The target was a putative nitrogen regulatory PII-like protein.

Target sequence: MKKIEAIIRPERLEQIKKALEEKGFIAMTVMDVLGRGEQKGIKLQYRGGTMEVDLLPKLKLELYIQDEDVDSAMKTICDAGRTGKFGDGRIFVTPVEKSGKVRTGEVFT

Starting binder sequence: GKLFSPKSRLFYFILLEVYLEAEDDSKEAYLKVTLRLAGLKSKKDQDKVVKKMKEFKTPEEVAKFFEKEFPDKKPEKLLEKILRPQ

Computed backbone of the complex, before any changes:
């Protein structure tokens, strides 16, 4: 089992959710985050000068996926989340050492 | 509360400008994430702001609305997280 963490554009969430559900990836967690890529924030005109908003609102999507499904889930997120512009986000995959069900107390390694 | 403090005005200016610069399809999504990060976690409150945001033309109008509808909130504190200290 792997954990997928994806930083995505807020407006792409519904497209990503729909695409993941069509592939059978139903369970997910969504978090509001502040972030920036290497292009940094955005510049605004304020009182005749320029200011920089350093961190921008993004969403973090978390999924727990079987090893054989990781590439499909990553491709699905990328395809639905891509605009082609800087700031489209990043995906990270980490191993899950142990999991459990709160309702039943079942433990999985 | 400090309705027209310099920090409060700056926050509502940023909120309004980010909203205006977003593409129409994405305006609601960006605004809702920003509102939740600023402490408006209720879906009802977020929807209320989204509905009214289209009517605002100035930061002062936005500030008046927030002071009336959310007098116990201090959304301008988000500035401490999103602006670089200079």
């Amino acid at each position: 089992m792997k954990k997928i963490e994806a930083i995505i554009r807020p407006e792409r969430l519904e497209q990503i959710k729909k695409a993941l559900e069509e592939k059978g990836f139903i369970a997910m967690t969504v978090m509001d985050v502040l972030g920036r890529g290497e292009q940094k924030g955005i510049k605004l005109q304020y009182r005749g000068g320029t200011m920089e908003v350093d961190l921008l609102p993004k969403l973090k999507l978390e999924l727990y996926i079987q090893d054989e499904d990781v590439d499909s889930a990553m491709k699905t997120i990328c395809d639905a989340g891509r605009t082609g512009k800087f700031g489209d986000g990043r995906i990270f995959v980490t191993p899950v050492e142990k999991s459990g069900k709160v309702r039943t107390g079942e433990v999985f390694t | 509360g400090k309705l027209f403090s310099p920090k409060s005005r700056l926050f509502y200016f940023i909120l309004l400008e980010v909203y205006l610069e977003a593409e129409d399809d994405s305006k609601e999504a960006y605004l809702k994430v920003t509102l939740r990060l600023a402490g408006l976690k209720s879906k009802k409150d977020q929807d209320k702001v989204v509905k009214k945001m289209k009517e605002f033309k100035t930061p002062e109008e936005v500030a008046k609305f927030f002071e009336k509808e959310f007098p116990d909130k201090k959304p301008e504190k988000l500035l401490e997280k999103i602006l670089r200290p200079q």

All structures and binding outcomes described here were predicted by computation, not measured.

With the binder mutations L10I and L37H, predicted association with the target deteriorated sharply. In the starting design, L10 on helix 1 lay against target Y46 and M51, while L37 on helix 2 covered target D32, V33, L34 and P57. The mutant could not be placed reliably on the target. A polar ring may have suited the largely nonpolar site of L37 poorly, but the altered branching at position 10 could also have contributed.

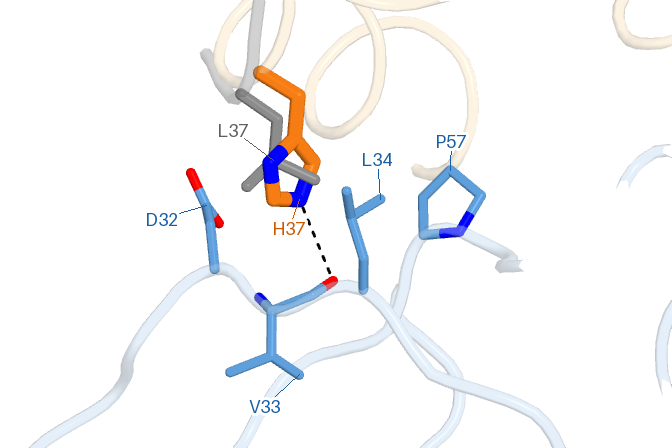
L37H beside target D32, V33, L34 and P57, with the old side chain in gray, the new one in orange and target residues in blue. Throughout, dashed lines are the polar contacts of just the one model drawn; a bond that most other predictions lack is treated as absent in the text.

Computed assessment of L37Y with I82V placed the mutant far below the incumbent, still the starting design. I82 on helix 5 had touched target L34 and V53, and its backbone had formed hydrogen bonds with the backbone of target D54 and L55. No convincing complex emerged. Since binder L37 also met target L34, enlarging one side chain while shortening the other probably disturbed a shared patch.

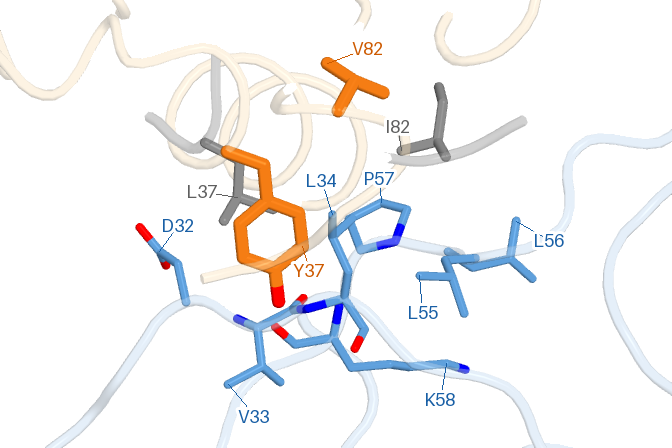
I82V and L37Y, superimposed on the earlier pose, near target D32, L34, L55 and P57.

Following S26R, predicted affinity fell steeply relative to the incumbent. The small serine on helix 2 had rested against target E11, whereas the arginine mutant had no well-defined binding mode. Arginine might have been expected to pair with that glutamate, so the result suggested that space mattered more here than complementary charge.

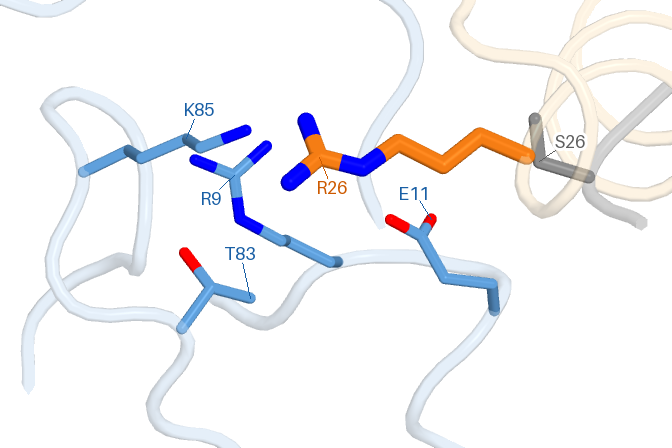
S26R with target R9, E11, T83 and K85.

The I14L and V33K mutant was set against the incumbent, and its modelled binding was far inferior. Binder I14 had contacted target M51 and V53, and binder V33 had nestled among target P10, D32, P57 and L59. The mutant's position was left uncertain. Burying a long, charged lysine among mostly nonpolar groups was a plausible cause, even with an aspartate nearby, although I14L was not tested separately.

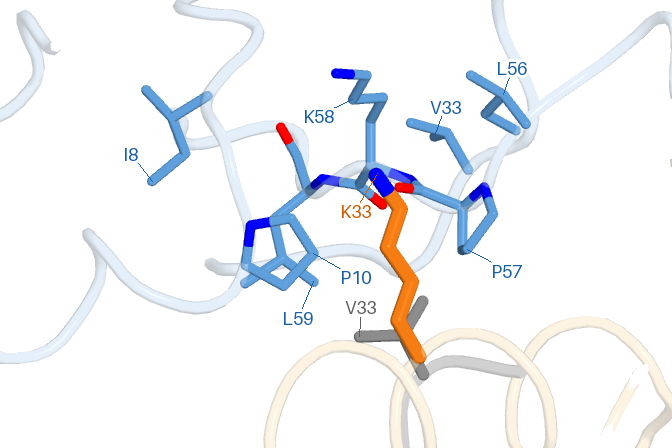
V33K, superimposed on the earlier pose, among target I8, P10, P57 and L59.

It seemed that F13M with A29H left predicted affinity much lower. Binder F13 had leaned on target Q45 and Y46, and binder A29 had fitted against target P10 and E11. No dependable arrangement was found for the mutant. Loss of the aromatic surface, crowding by histidine where a methyl group had sufficed, or both could have been responsible.

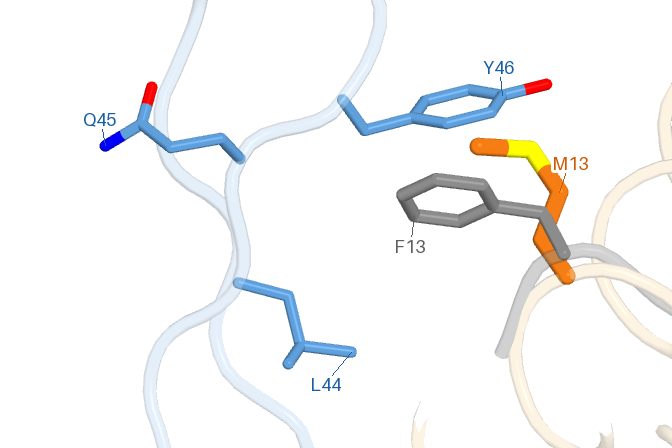
F13M, superimposed on the earlier pose, beside target L44, Q45 and Y46.

With I82Y alone, modelled association weakened. The isoleucine had combined nonpolar contact at target L34 and V53 with backbone pairing to target D54 and L55, but the tyrosine mutant could not be positioned with confidence. Backbone hydrogen bonds require a close approach of the two chains, which a bulky ring may have obstructed.

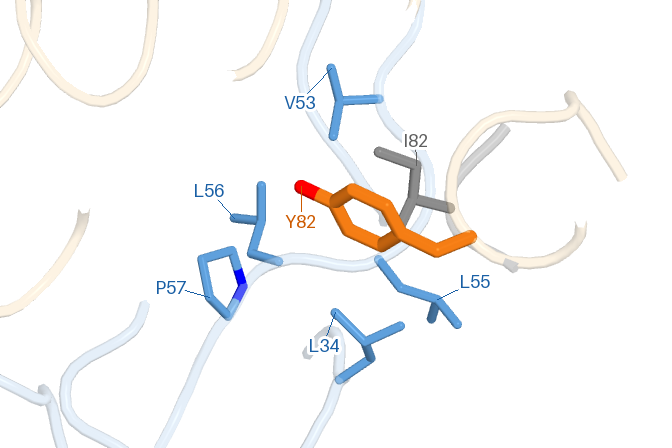
I82Y with target L34, V53, L55, L56 and P57.

The calculations placed S26A above the incumbent. Alanine kept the contact that serine had made with target E11, and elsewhere binder R84 gained a salt bridge to target D54. Alanine favors helices more than serine does, so it may have steadied helix 2 while remaining small enough for a site that had apparently excluded arginine. This mutant became the incumbent.

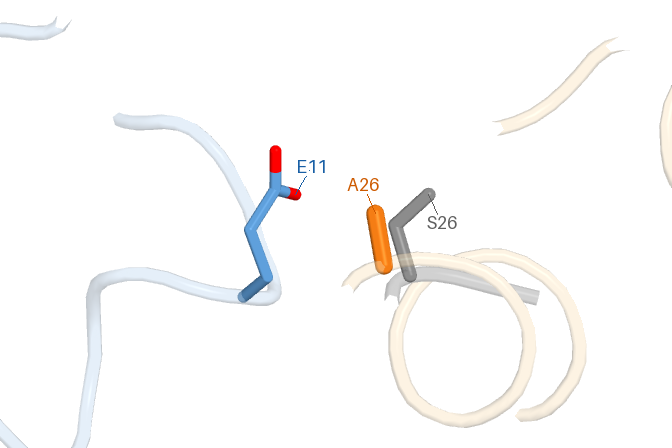
S26A next to target E11.

Relative to that new incumbent, expected affinity dropped greatly after F13L and A29Y. Binder F13 had lain against target L44 and Y46, and binder A29 against target P10 and E11, but the mutant yielded no trustworthy complex. As in the earlier pairing at these positions, a ring had been removed at 13 and another introduced at 29, so lost contact and crowding could not be told apart.

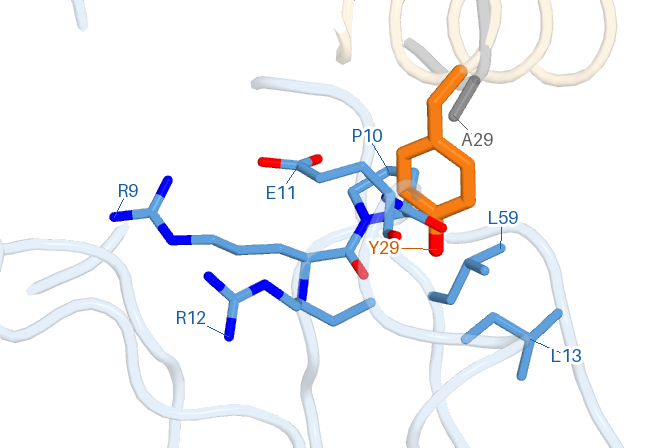
A29Y, superimposed on the earlier pose, near target R9, P10, E11 and L59.

When E23L with L37G was compared with the incumbent, its predicted binding proved much poorer. The mutations removed both the carboxylate that had paired with target K85 and the leucine side chain that had covered target D32, L34 and P57. The binding geometry was left unresolved. Either loss could have mattered, and glycine may also have loosened helix 2.

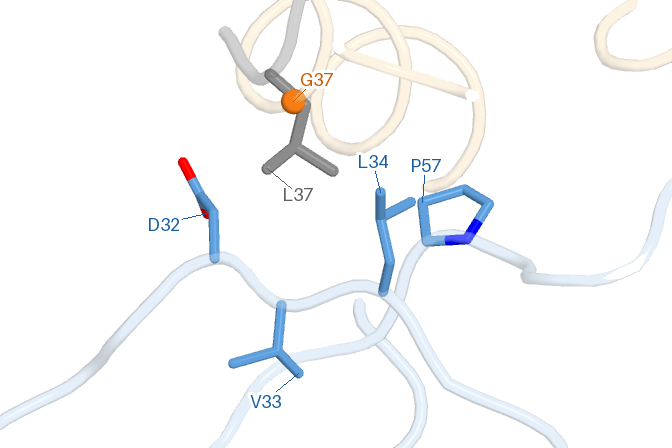
L37G, superimposed on the earlier pose, with target D32, V33, L34 and P57.

F13Y with E80A appeared to leave computed affinity lower. Where phenylalanine had touched target L44 and Y46, tyrosine touched Q45, Y46 and M51 and formed a hydrogen bond to the Q45 backbone. That bond may not have repaid the cost of desolvating a hydroxyl and leaving L44. Binder position 80 made no persistent target contact in either form, though an indirect effect remained possible.

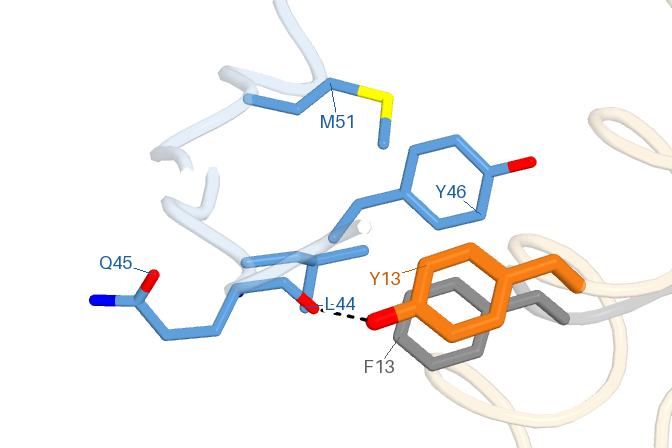
F13Y among target L44, Q45, Y46 and M51.

With I14V and E21R, predicted association improved. The shorter valine exchanged contacts with target M51 and V53 for one with L44. Arginine reached target I42 and L44, whereas the glutamate had made no lasting contact, and binder V18 also came to rest on I42. Helix 1 thus seemed to engage this nonpolar stretch of strand more fully. Neither mutation could be credited alone, and both were carried forward.

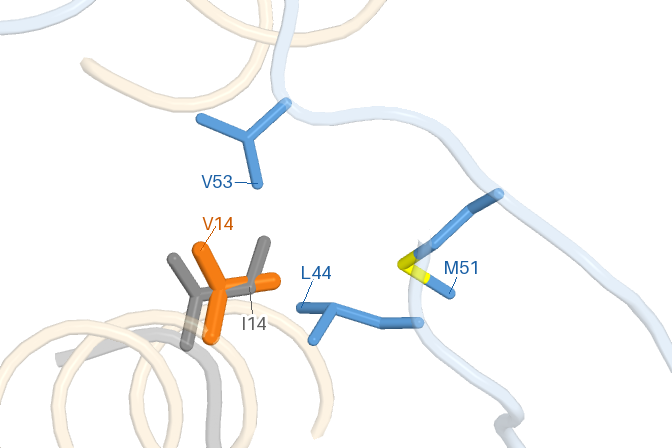
I14V with target L44, M51 and V53.

Modelling ranked L3K with A22M above the incumbent. Both lay in binder loops, and neither original residue had been in steady contact with the target. K3 remained uninvolved and M22 only grazed target I42, so the contacts did little to explain the gain. Both mutations were retained.

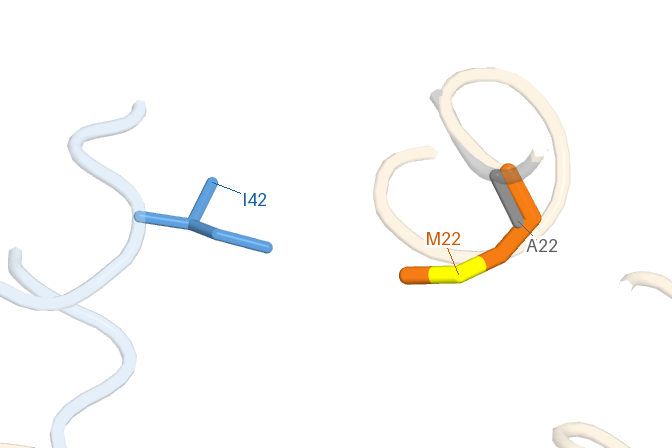
A22M near target I42.

Predicted affinity was roughly maintained following A29G and R84K. Alanine had met target P10 and E11, while glycine merely brushed P10. Lysine preserved the arginine's backbone hydrogen bond to target E52 and its contact with E52 and D54, but lost the salt bridges to both, along with an unfavorable approach to target R36.

Elsewhere, binder V18 gained target V53, binder D25 neared the like-charged target E11, and binder R21 and L37 lost target L44 and P57, respectively. These gains and losses may have cancelled. The incumbent was kept unchanged.

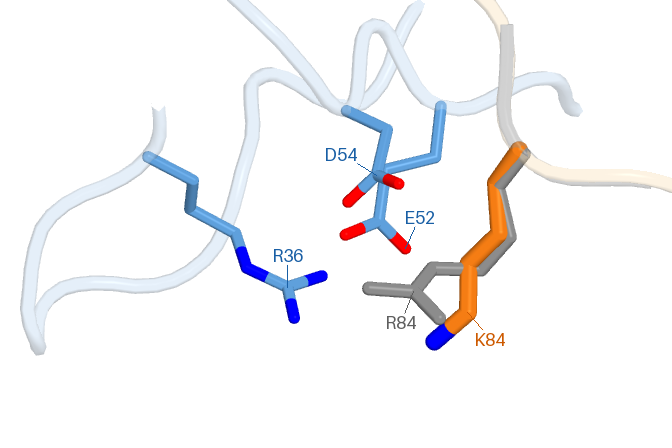
R84K with target R36, E52 and D54.

The I82V and Q86F mutant was weighed against the incumbent, and its computed binding was inferior. Valine scarcely reached target L34, and the isoleucine's contact with target V53 and backbone bonds to D54 and L55 were gone. At the binder's terminus, F86 settled against target E52, whereas glutamine had only skimmed T50 and M51. The loosened hold at position 82 was the likelier cause, although the two mutations were not separated.

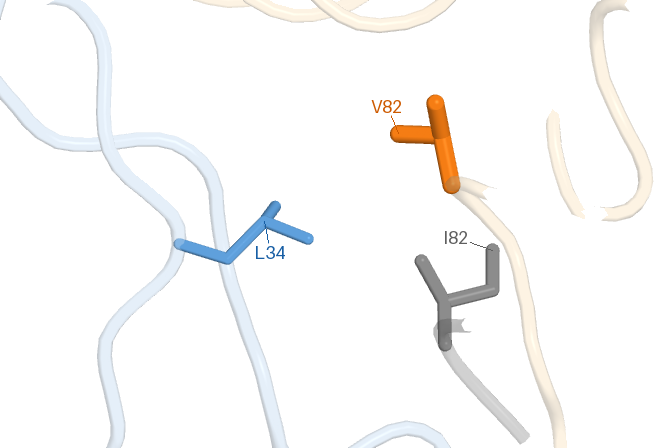
I82V beside target L34, with the earlier binder superimposed on the new pose.

It seemed that F4L with L16F left predicted affinity higher. Neither binder position, the first in a loop and the second on helix 1, made sustained target contact before or after. Binder V18 and L78 gained contacts with target V53 and L34, respectively, while binder R21 lost target I42 and binder L37 lost target P57. Repacking within the binder may have adjusted its helices, but no direct contact accounted for the result. This mutant became the incumbent.

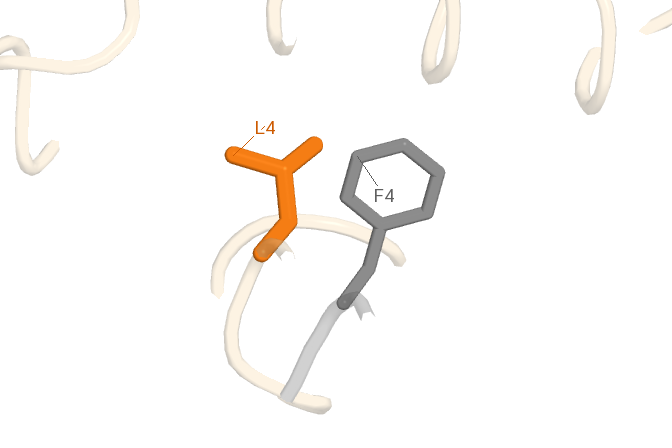
F4L, with no target residue close enough to be drawn.

With I82N and R84N, modelled association deteriorated severely. N82 still touched target L34 but lacked the backbone bonds to D54 and L55. N84 made only glancing contact with target D54 and L55, having given up the arginine's backbone bond to E52 and its salt bridges to E52 and D54. Binder L78 and K81 also withdrew from target L34, and binder V14 shifted from target L44 to M51 and V53. Together the mutations appeared to unfasten the binder's C-terminal segment, suggesting that even backbone pairing depended on the side chains that positioned it.

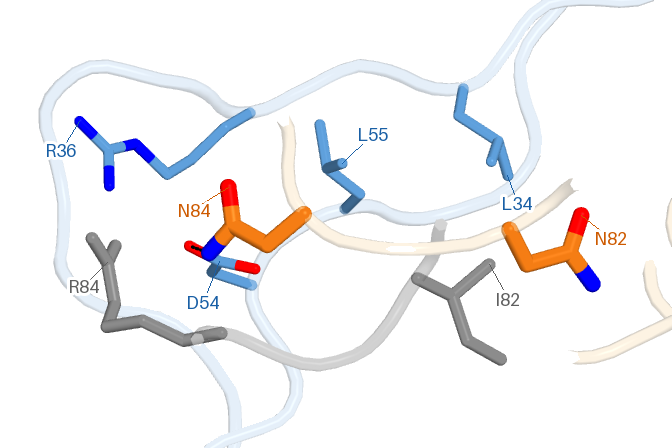
R84N and I82N with target L34, R36, D54 and L55, the earlier binder superimposed on the new pose.

The best design overall carried L3K, F4L, I14V, L16F, E21R, A22M and S26A. Its predicted binding was far better than that of the starting design, and its interface was modelled with confidence.

Final binder sequence: GKKLSPKSRLFYFVLFEVYLRMEDDAKEAYLKVTLRLAGLKSKKDQDKVVKKMKEFKTPEEVAKFFEKEFPDKKPEKLLEKILRPQ

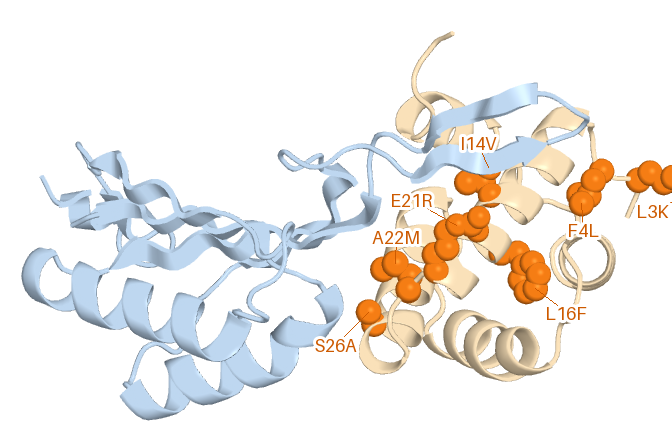
The final complex, with the target in pale blue, the binder in pale orange and side chains that differ from the start as orange spheres.

The predictions favored a binder that held this target in three regions. On helix 1, nonpolar L10, F13, V14 and V18 covered target I42, L44, Y46, M51 and V53. Phenylalanine was best retained at 13, though its replacements were tested only in pairs, and valine at 14 was favored together with arginine at 21. On helix 2, small residues at 26 and 29, particularly alanine at 26, suited the close approach to target P10 and E11. Aliphatic binder V33 and L37 covered the surface around target D32, L34 and P57, flanked by salt bridges from binder E23 to target K85 and from binder R36 to target D32.

Near the C terminus, the models favored isoleucine at 82, against target L34 and with its backbone paired to D54 and L55. They also kept leucine at 83 on target M51 and V53, and a basic residue at 84 beside target E52 and D54. They disfavored arginine at 26 and tyrosine at 82 individually. On the less direct evidence of paired mutations, they also argued against rings at 29, a charge at 33, rings or glycine at 37, and shorter or polar side chains at 82.